Target: dinitrogenase iron-molybdenum cofactor biosynthesis domain-containing protein from Prolixibacter.

Target sequence: MKTIITSKGSELTALFEKRFGRAAYYCIYDENSESISFIPNEQANAHGGAGTNAAGKMLELGIERIVSGDIGPKAKDVLEKFDVEMISLTDTGQTIEQIIRQLKTK

Starting nanobody (VHH), numbered sequentially rather than by an antibody scheme: QVQLVESGGGLVQAGGSLRLSCAASESLRDIDLLGWFRQAPGPEREFVATIIESVGRTYYRNSVKGRFTISRDNAKNTVYLQMNNMKPEDTAVYYCAAIGPNGRFSDRSGAYWGQGTQVTVSS

Predicted structure:
Amino acid sequence: MKTIITSKGSELTALFEKRFGRAAYYCIYDENSESISFIPNEQANAHGGAGTNAAGKMLELGIERIVSGDIGPKAKDVLEKFDVEMISLTDTGQTIEQIIRQLKTK
Amino acid sequence: QVQLVESGGGLVQAGGSLRLSCAASESLRDIDLLGWFRQAPGPEREFVATIIESVGRTYYRNSVKGRFTISRDNAKNTVYLQMNNMKPEDTAVYYCAAIGPNGRFSDRSGAYWGQGTQVTVSS
């Protein structure tokens, strides 16, 4: 399973970012290979459609699950059509590494 | 009930082109998502290209971006996939799909699928 976690930075010590479309980075966690990588969100500062841009990126990357906080209604609609699982977190004090550890214990 | 019928599949040499068509039995006015999926020998059907009317966007899987183009002819109730510069890894059964505003692909009542058309790319 490929999981995206929205991140404020490009390292495991970075803090979780609750904004889906405006996150600076996406952390890609592949559970099968246990690989972890970060990609910048080049559309974070788009004048409109940041959420639907981000949803499109998830489809391009073949993402199956998203861990974020604020996902707009149009982006949510796109992701739901593709059966993308969405986990919403309200606690922004966690690091990417802490969130990955939580995903592993499930 | 909307029925979808794919055509245009076949055998093509690497570097070649094919155009797939997906004809709908009824008007596509109440459909929000139109797209192409494919299933290679292996476990999963993968997203290829889609048009989503509610957001006014087209999306492509990264591996086909720049090579494949999805388009729609509303007058003919038909969706097309133009596949250029084809590669052996594009070999798959290609499925056309349509989803209404509140549907999702896993939902038996909210999604319409064609029977599929085989595309084979020889190296």

All structures and effects on binding here are computed predictions, and none has been measured.

## Trial 1: G103I

Problem: Can you tell me whether the binder's G103I variant is predicted to bind less or more avidly than the template, meaning the best design so far?

Solution: About equally avidly. G103 in CDR3 only grazes target K81, and isoleucine does the same, so the added hydrophobic bulk apparently finds little to rest against. The starting design remains the template.

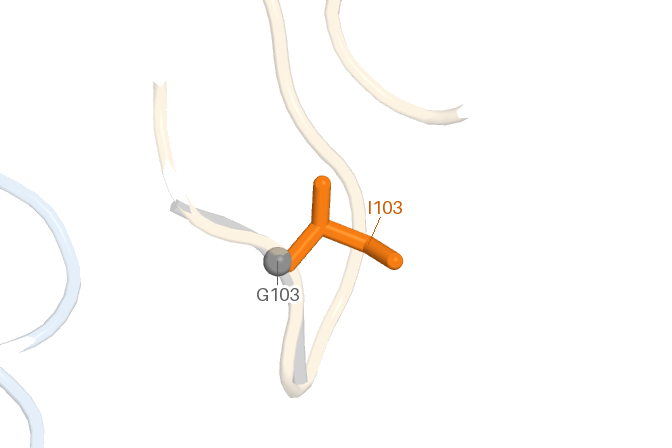
G103I, with no target residue near enough to draw; close-ups show old side chains in gray, new ones in orange and target residues in blue. Only one of the repeated predictions is pictured each time, with dashes for its possible hydrogen bonds; the discussion ignores those that don't recur across predictions.

## Trial 2: L33G and F105K

Problem: If L33G and F105K were made, would you expect a stronger or weaker binder?

Solution: Weaker, by prediction, so neither is kept. L33 in CDR1 and F105 in CDR3 both lie against target K81 and F82, and the F105 backbone hydrogen-bonds to target K81 and D83. The variant cannot be placed reliably. Stripping hydrophobic cover from F82 while putting a positive charge near K81 could explain this, though neither substitution can be blamed individually.

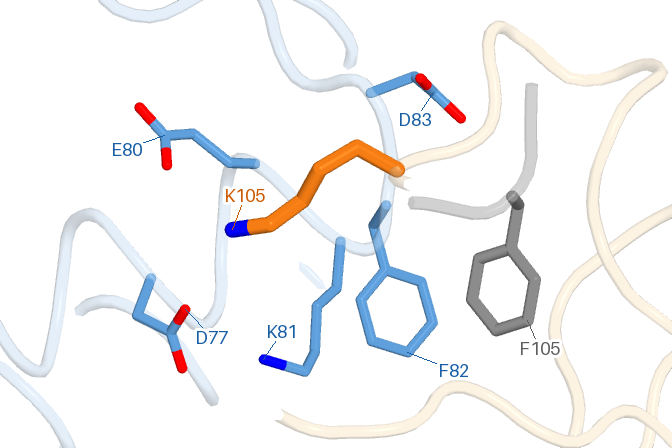
F105K, with the variant laid onto the template's pose, beside target D77, E80, K81, F82 and D83.

## Trial 3: L33M

Problem: What's the verdict on L33M?

Solution: Neutral. Predicted binding is essentially unchanged. Like leucine, methionine rests against target K81 and F82, suggesting that another hydrophobic side chain of similar size can fill this CDR1 position. The template keeps L33.

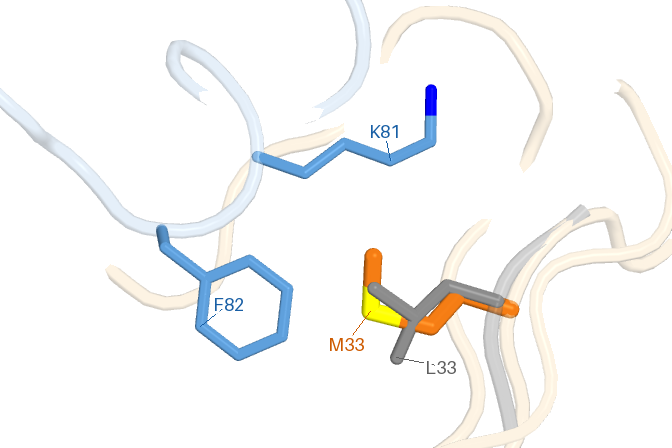
L33M beside target K81 and F82.

## Trial 4: S54A

Problem: What does S54A do to binding?

Solution: It leaves modelled binding about the same. S54 in CDR2 just brushes target K74 and D77, and alanine makes no consistent contact. The serine hydroxyl seems to contribute little, but removing it brings no gain, so S54 stays.

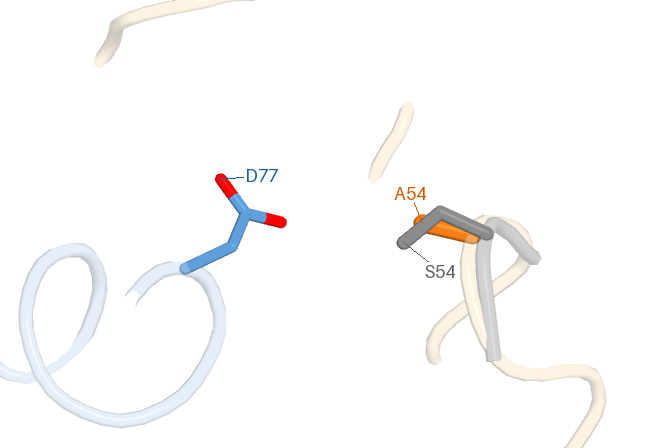
S54A near target D77.

## Trial 5: R57I and P101H

Problem: Would a variant with R57I and P101H bind less or more avidly than the template?

Solution: Less avidly, the prediction says. R57 in CDR2 hydrogen-bonds to target T52 and N53, while the backbone of P101 in CDR3 bonds to target K81. The variant has no dependable bound arrangement. Isoleucine cannot make arginine's side-chain bonds, and losing proline may loosen CDR3, but this trial cannot separate the two effects. Both substitutions are dropped.

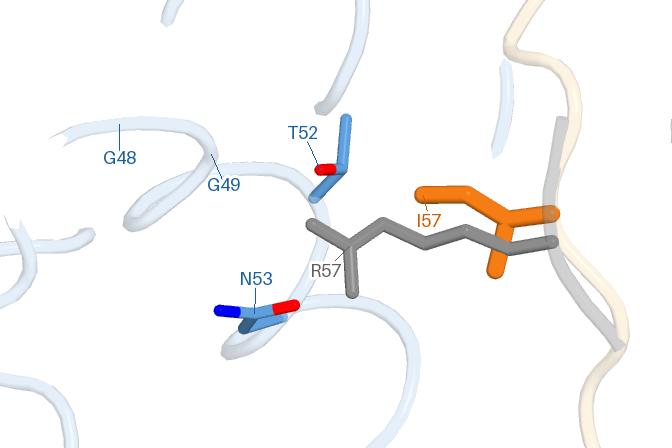
R57I near target G48, G49, T52 and N53.

## Trial 6: R57G

Problem: If R57G were made, would you call the result a stronger or weaker binder?

Solution: Neither; it is predicted to be comparable. Glycine gives up the hydrogen bonds to target T52 and N53 and forms nothing lasting in their place. Those bonds therefore look dispensable in this template, and their loss alone probably does not explain trial 5. R57 is retained.

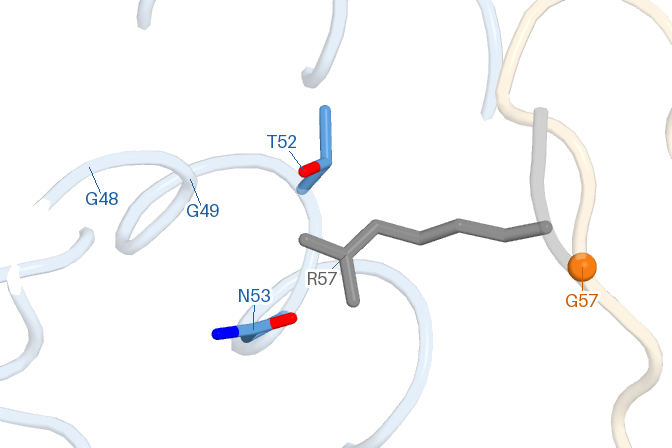
R57G near target G48, G49, T52 and N53.

## Trial 7: Y59W

Problem: What's the verdict on Y59W?

Solution: Favourable: predicted binding improves. Y59 in CDR2 hydrogen-bonds to the backbone of target T52 and lies on target G56. Tryptophan loses that bond but keeps G56 and reaches target E60. A glycine leaves a shallow hollow on a helix, and the broader indole ring plausibly covers it better. Y59W joins the template.

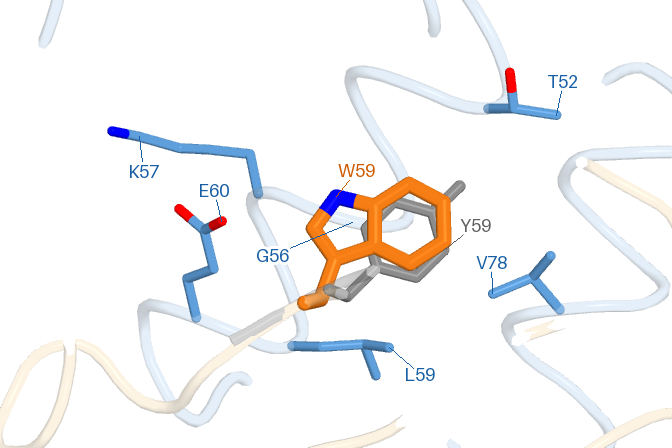
Y59W among target T52, G56, K57, L59, E60 and V78.

## Trial 8: I99F and G103W

Problem: Can you explain what I99F and G103W together do to binding?

Solution: They severely impair predicted binding. In CDR3, I99 leans on target K81 and G103 skims it. With both aromatic rings present, no convincing complex emerges. Crowding around K81 or distortion of the loop is possible, and either ring could be responsible. The template is unchanged.

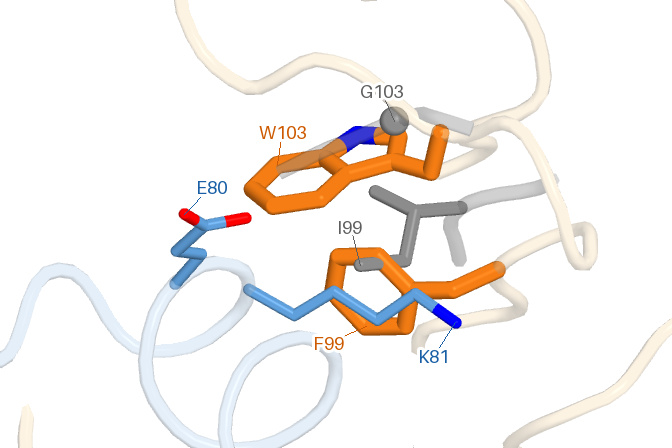
I99F and G103W beside target E80 and K81.

## Trial 9: I99L

Problem: Can you tell me whether the I99L variant would bind less or more avidly than the template?

Solution: Far more avidly, as modelled. Both side chains pack against target K81, so the contacts do not explain the large gain. Leucine is the same size as isoleucine but branches farther from the backbone, which might let CDR3 settle more comfortably. I99L is carried forward alongside Y59W.

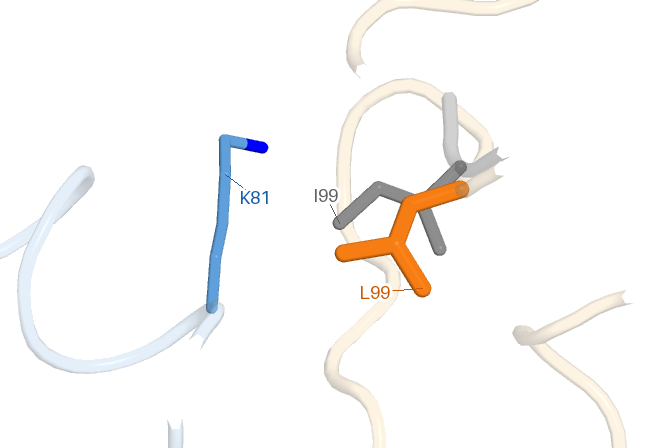
I99L beside target K81.

## Trial 10: D32P and G100N

Problem: If D32P and G100N were made, would you expect a stronger or weaker binder?

Solution: Much weaker, by prediction. D32 in CDR1 forms a salt bridge with target K81, despite lying near the negatively charged target D77, and G100 in CDR3 lightly touches K81. Neither replacement holds a contact. The lost charge pair may matter, as may altered loop shapes, since proline restricts a backbone and replacing glycine removes flexibility. Neither is adopted.

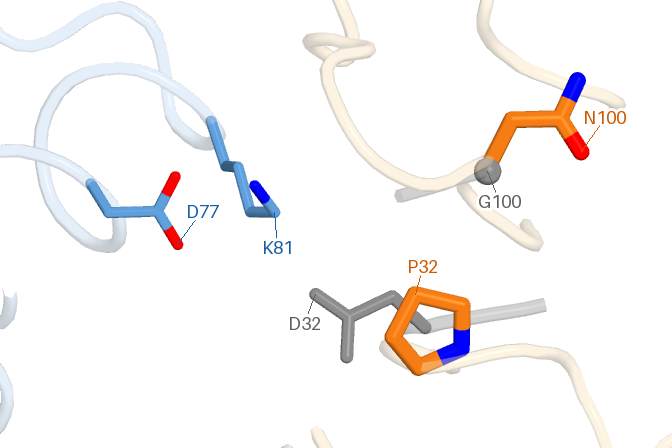
D32P and G100N near target D77 and K81.

## Trial 11: D32Y

Problem: What's the verdict on D32Y?

Solution: Very unfavourable, with much weaker predicted binding. The variant's position on the target becomes uncertain. Tyrosine removes the negative charge near target D77, but it is bulky and cannot form a salt bridge with target K81. Any relief from repulsion seems to be outweighed, and D32 stays.

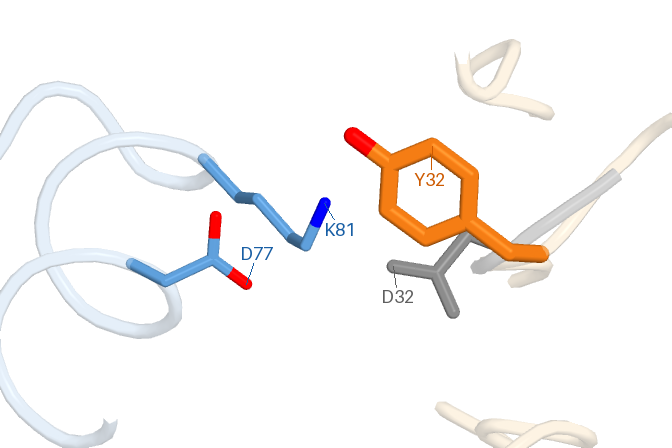
D32Y, with the variant superimposed on the template's pose, near target D77 and K81.

## Trial 12: F105W

Problem: What does F105W do to binding?

Solution: It greatly impairs modelled binding. Tryptophan still meets target F82, but the backbone-to-backbone hydrogen bond with target K81 disappears. The larger ring may push CDR3 out of register. New packing between binder K65 and target E60 evidently does not compensate, and the substitution is discarded.

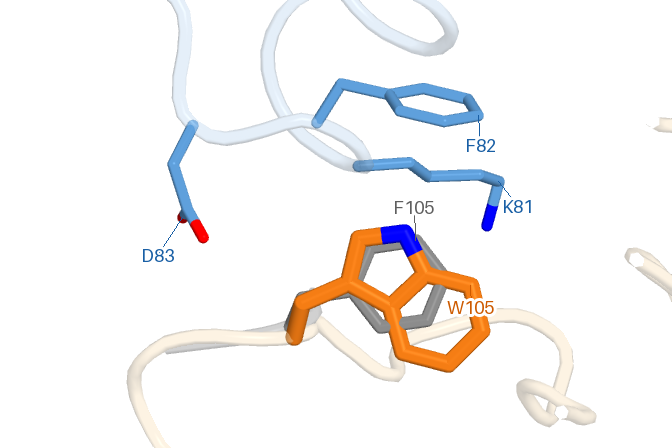
F105W beside target K81, F82 and D83.

## Trial 13: D32N and I52D

Problem: Would a variant with D32N and I52D bind less or more avidly than the template?

Solution: Far less avidly, according to the prediction. D32 loses its salt bridge with target K81, I52 in CDR2 loses its packing against target V78, and neither replacement engages steadily. Binder W59 also leaves target E60, and binder P101 loses its backbone bond to K81. Neutralizing one partner of a charge pair and placing a charge beside a valine could each be costly. Neither is kept.

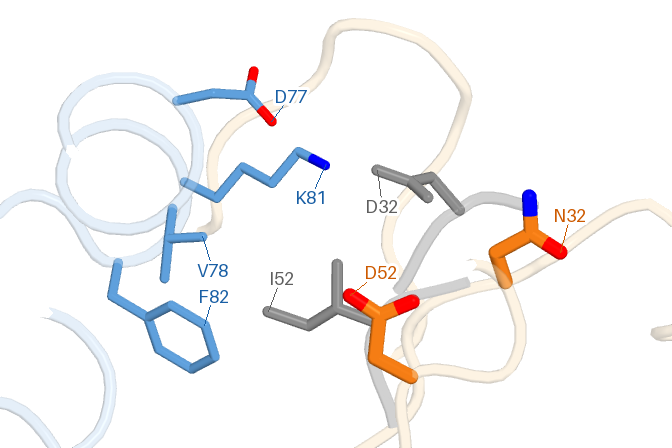
D32N and I52D near target D77, V78, K81 and F82.

## Trial 14: F105G

Problem: If F105G were made, would you call the result a stronger or weaker binder?

Solution: Much weaker, as computed. F105 supplies packing against target F82 and a backbone bond to target K81, whereas the glycine variant finds no reliable placement. Glycine could in principle make that bond, so the missing side chain or a floppier loop is the likelier cause. The template stands.

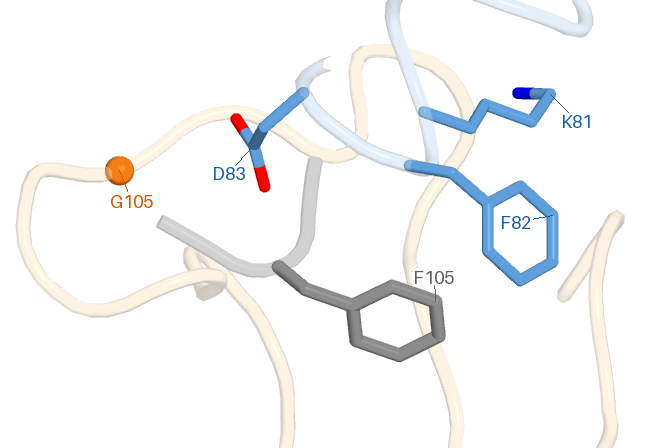
F105G, with the variant overlaid on the template's pose, beside target K81, F82 and D83.

## Trial 15: D32E

Problem: What's the verdict on D32E?

Solution: Strongly unfavourable, with predicted binding far weaker. Glutamate preserves the salt bridge with target K81, packs against it and no longer sits close to target D77, yet binder P101 loses its backbone bond to K81. The extra methylene may shift the lysine relative to CDR3. Charge alone appears insufficient here, and D32 remains.

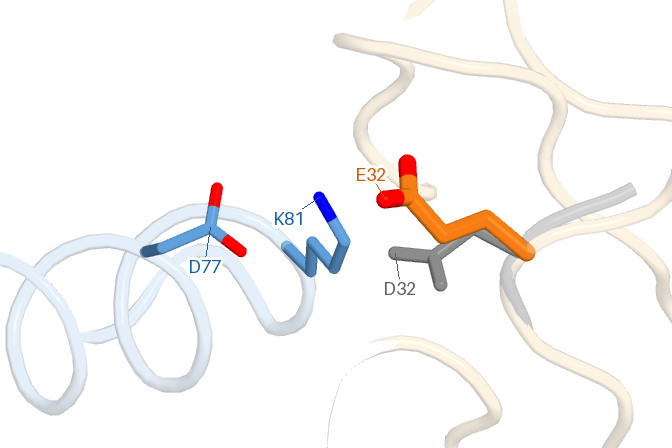
D32E near target D77 and K81.

## Trial 16: S106G

Problem: Can you explain what S106G does to binding?

Solution: It leaves predicted binding roughly unchanged. S106 in CDR3 hydrogen-bonds to target D83 through both backbone and side chain. Glycine keeps only the backbone bond, and binder I52 also loses its packing against target V78. The hydroxyl seems optional, but with nothing gained the template keeps S106.

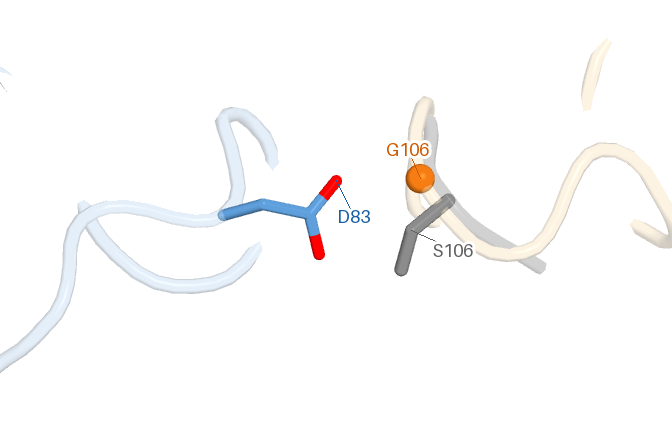
S106G beside target D83.

## Trial 17: R57H

Problem: Can you tell me whether the R57H variant would bind less or more avidly than the template?

Solution: Far less avidly, as modelled. Arginine's hydrogen bond to target N53 gives way to a glancing touch, while binder V55 gains packing against target T52. Because glycine is tolerated in trial 6, the lost bond is not a sufficient explanation. The histidine ring may fit poorly, or this position may matter more in the newer template. R57 stays.

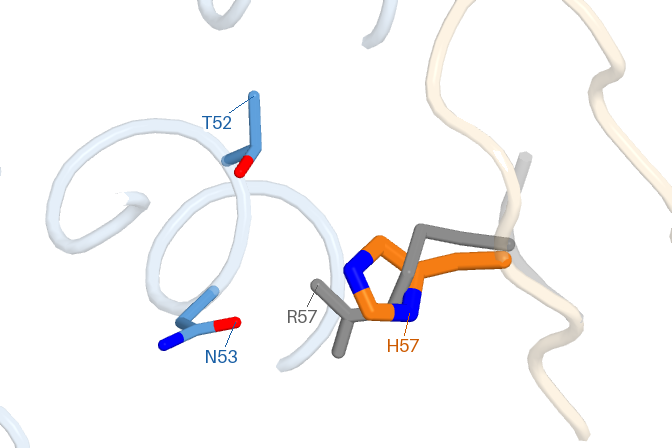
R57H near target T52 and N53.

## Trial 18: G56D and F105L

Problem: If G56D and F105L were made in the binder, would you expect stronger or weaker binding?

Solution: Stronger, by prediction, and both enter the template. Binder position 56 in CDR2 has no persistent target contact before or after. L105 keeps the backbone bond to target K81 and packs against K81 as well as target F82, while binder W59 gains contact with target T52, L59 and V78. The smaller leucine may let the nanobody seat more closely, but G56D could also reshape CDR2, so the credit belongs to the pair.

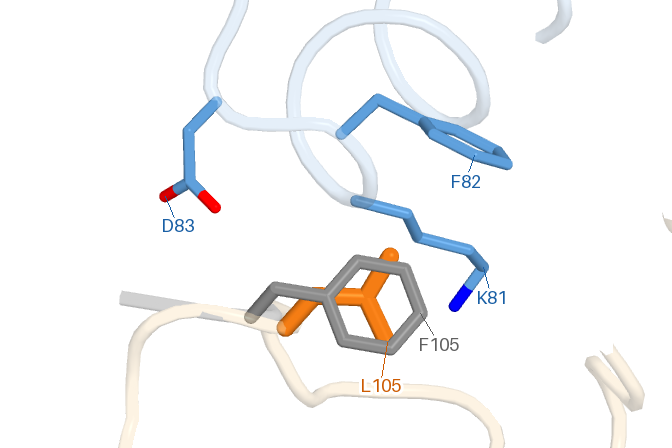
F105L beside target K81, F82 and D83.

## The resulting design

The best design carries G56D, Y59W, I99L and F105L. It is predicted to bind far better than the starting nanobody, and its interface is modelled with confidence.

Final sequence: QVQLVESGGGLVQAGGSLRLSCAASESLRDIDLLGWFRQAPGPEREFVATIIESVDRTWYRNSVKGRFTISRDNAKNTVYLQMNNMKPEDTAVYYCAALGPNGRLSDRSGAYWGQGTQVTVSS

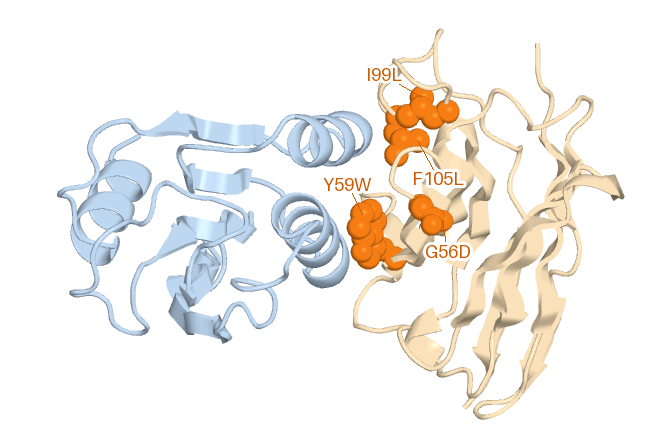
The final complex, with the target in pale blue, the binder in pale orange and the G56D, Y59W, I99L and F105L side chains as orange spheres.

## What does this target want from a binder?

The predictions favour a close fit around target K81 and F82. K81 takes a salt bridge from binder D32, packing from leucines 33, 99 and 105, and hydrogen bonds from the binder backbone at 100, 101 and 105. F82 is covered by binder L33, F37, F47, T50 and L105. Aspartate is preferred at 32 and leucine at 99, while 33 accepts leucine or methionine. Position 105 suits a medium-sized hydrophobic side chain, with leucine doing best when paired with G56D.

Along the target helix from T52 to E60, the predictions favour a broad aromatic ring at binder position 59, flanked by R57 bonding to target N53 and K65 pairing with target E60. Binder I52 and V55 give target V78 nonpolar cover. Binder positions 54, 103 and 106 each tolerate the single substitution tried, without benefit.

The predictions argue against replacing binder D32, even with glutamate, and against glycine or tryptophan at 105 or histidine at 57. They also disfavour L33G with F105K, R57I with P101H, I99F with G103W, and the pairs containing G100N or I52D, though individual blame is unresolved. Above all, they favour preserving the backbone hydrogen bonds to target K81.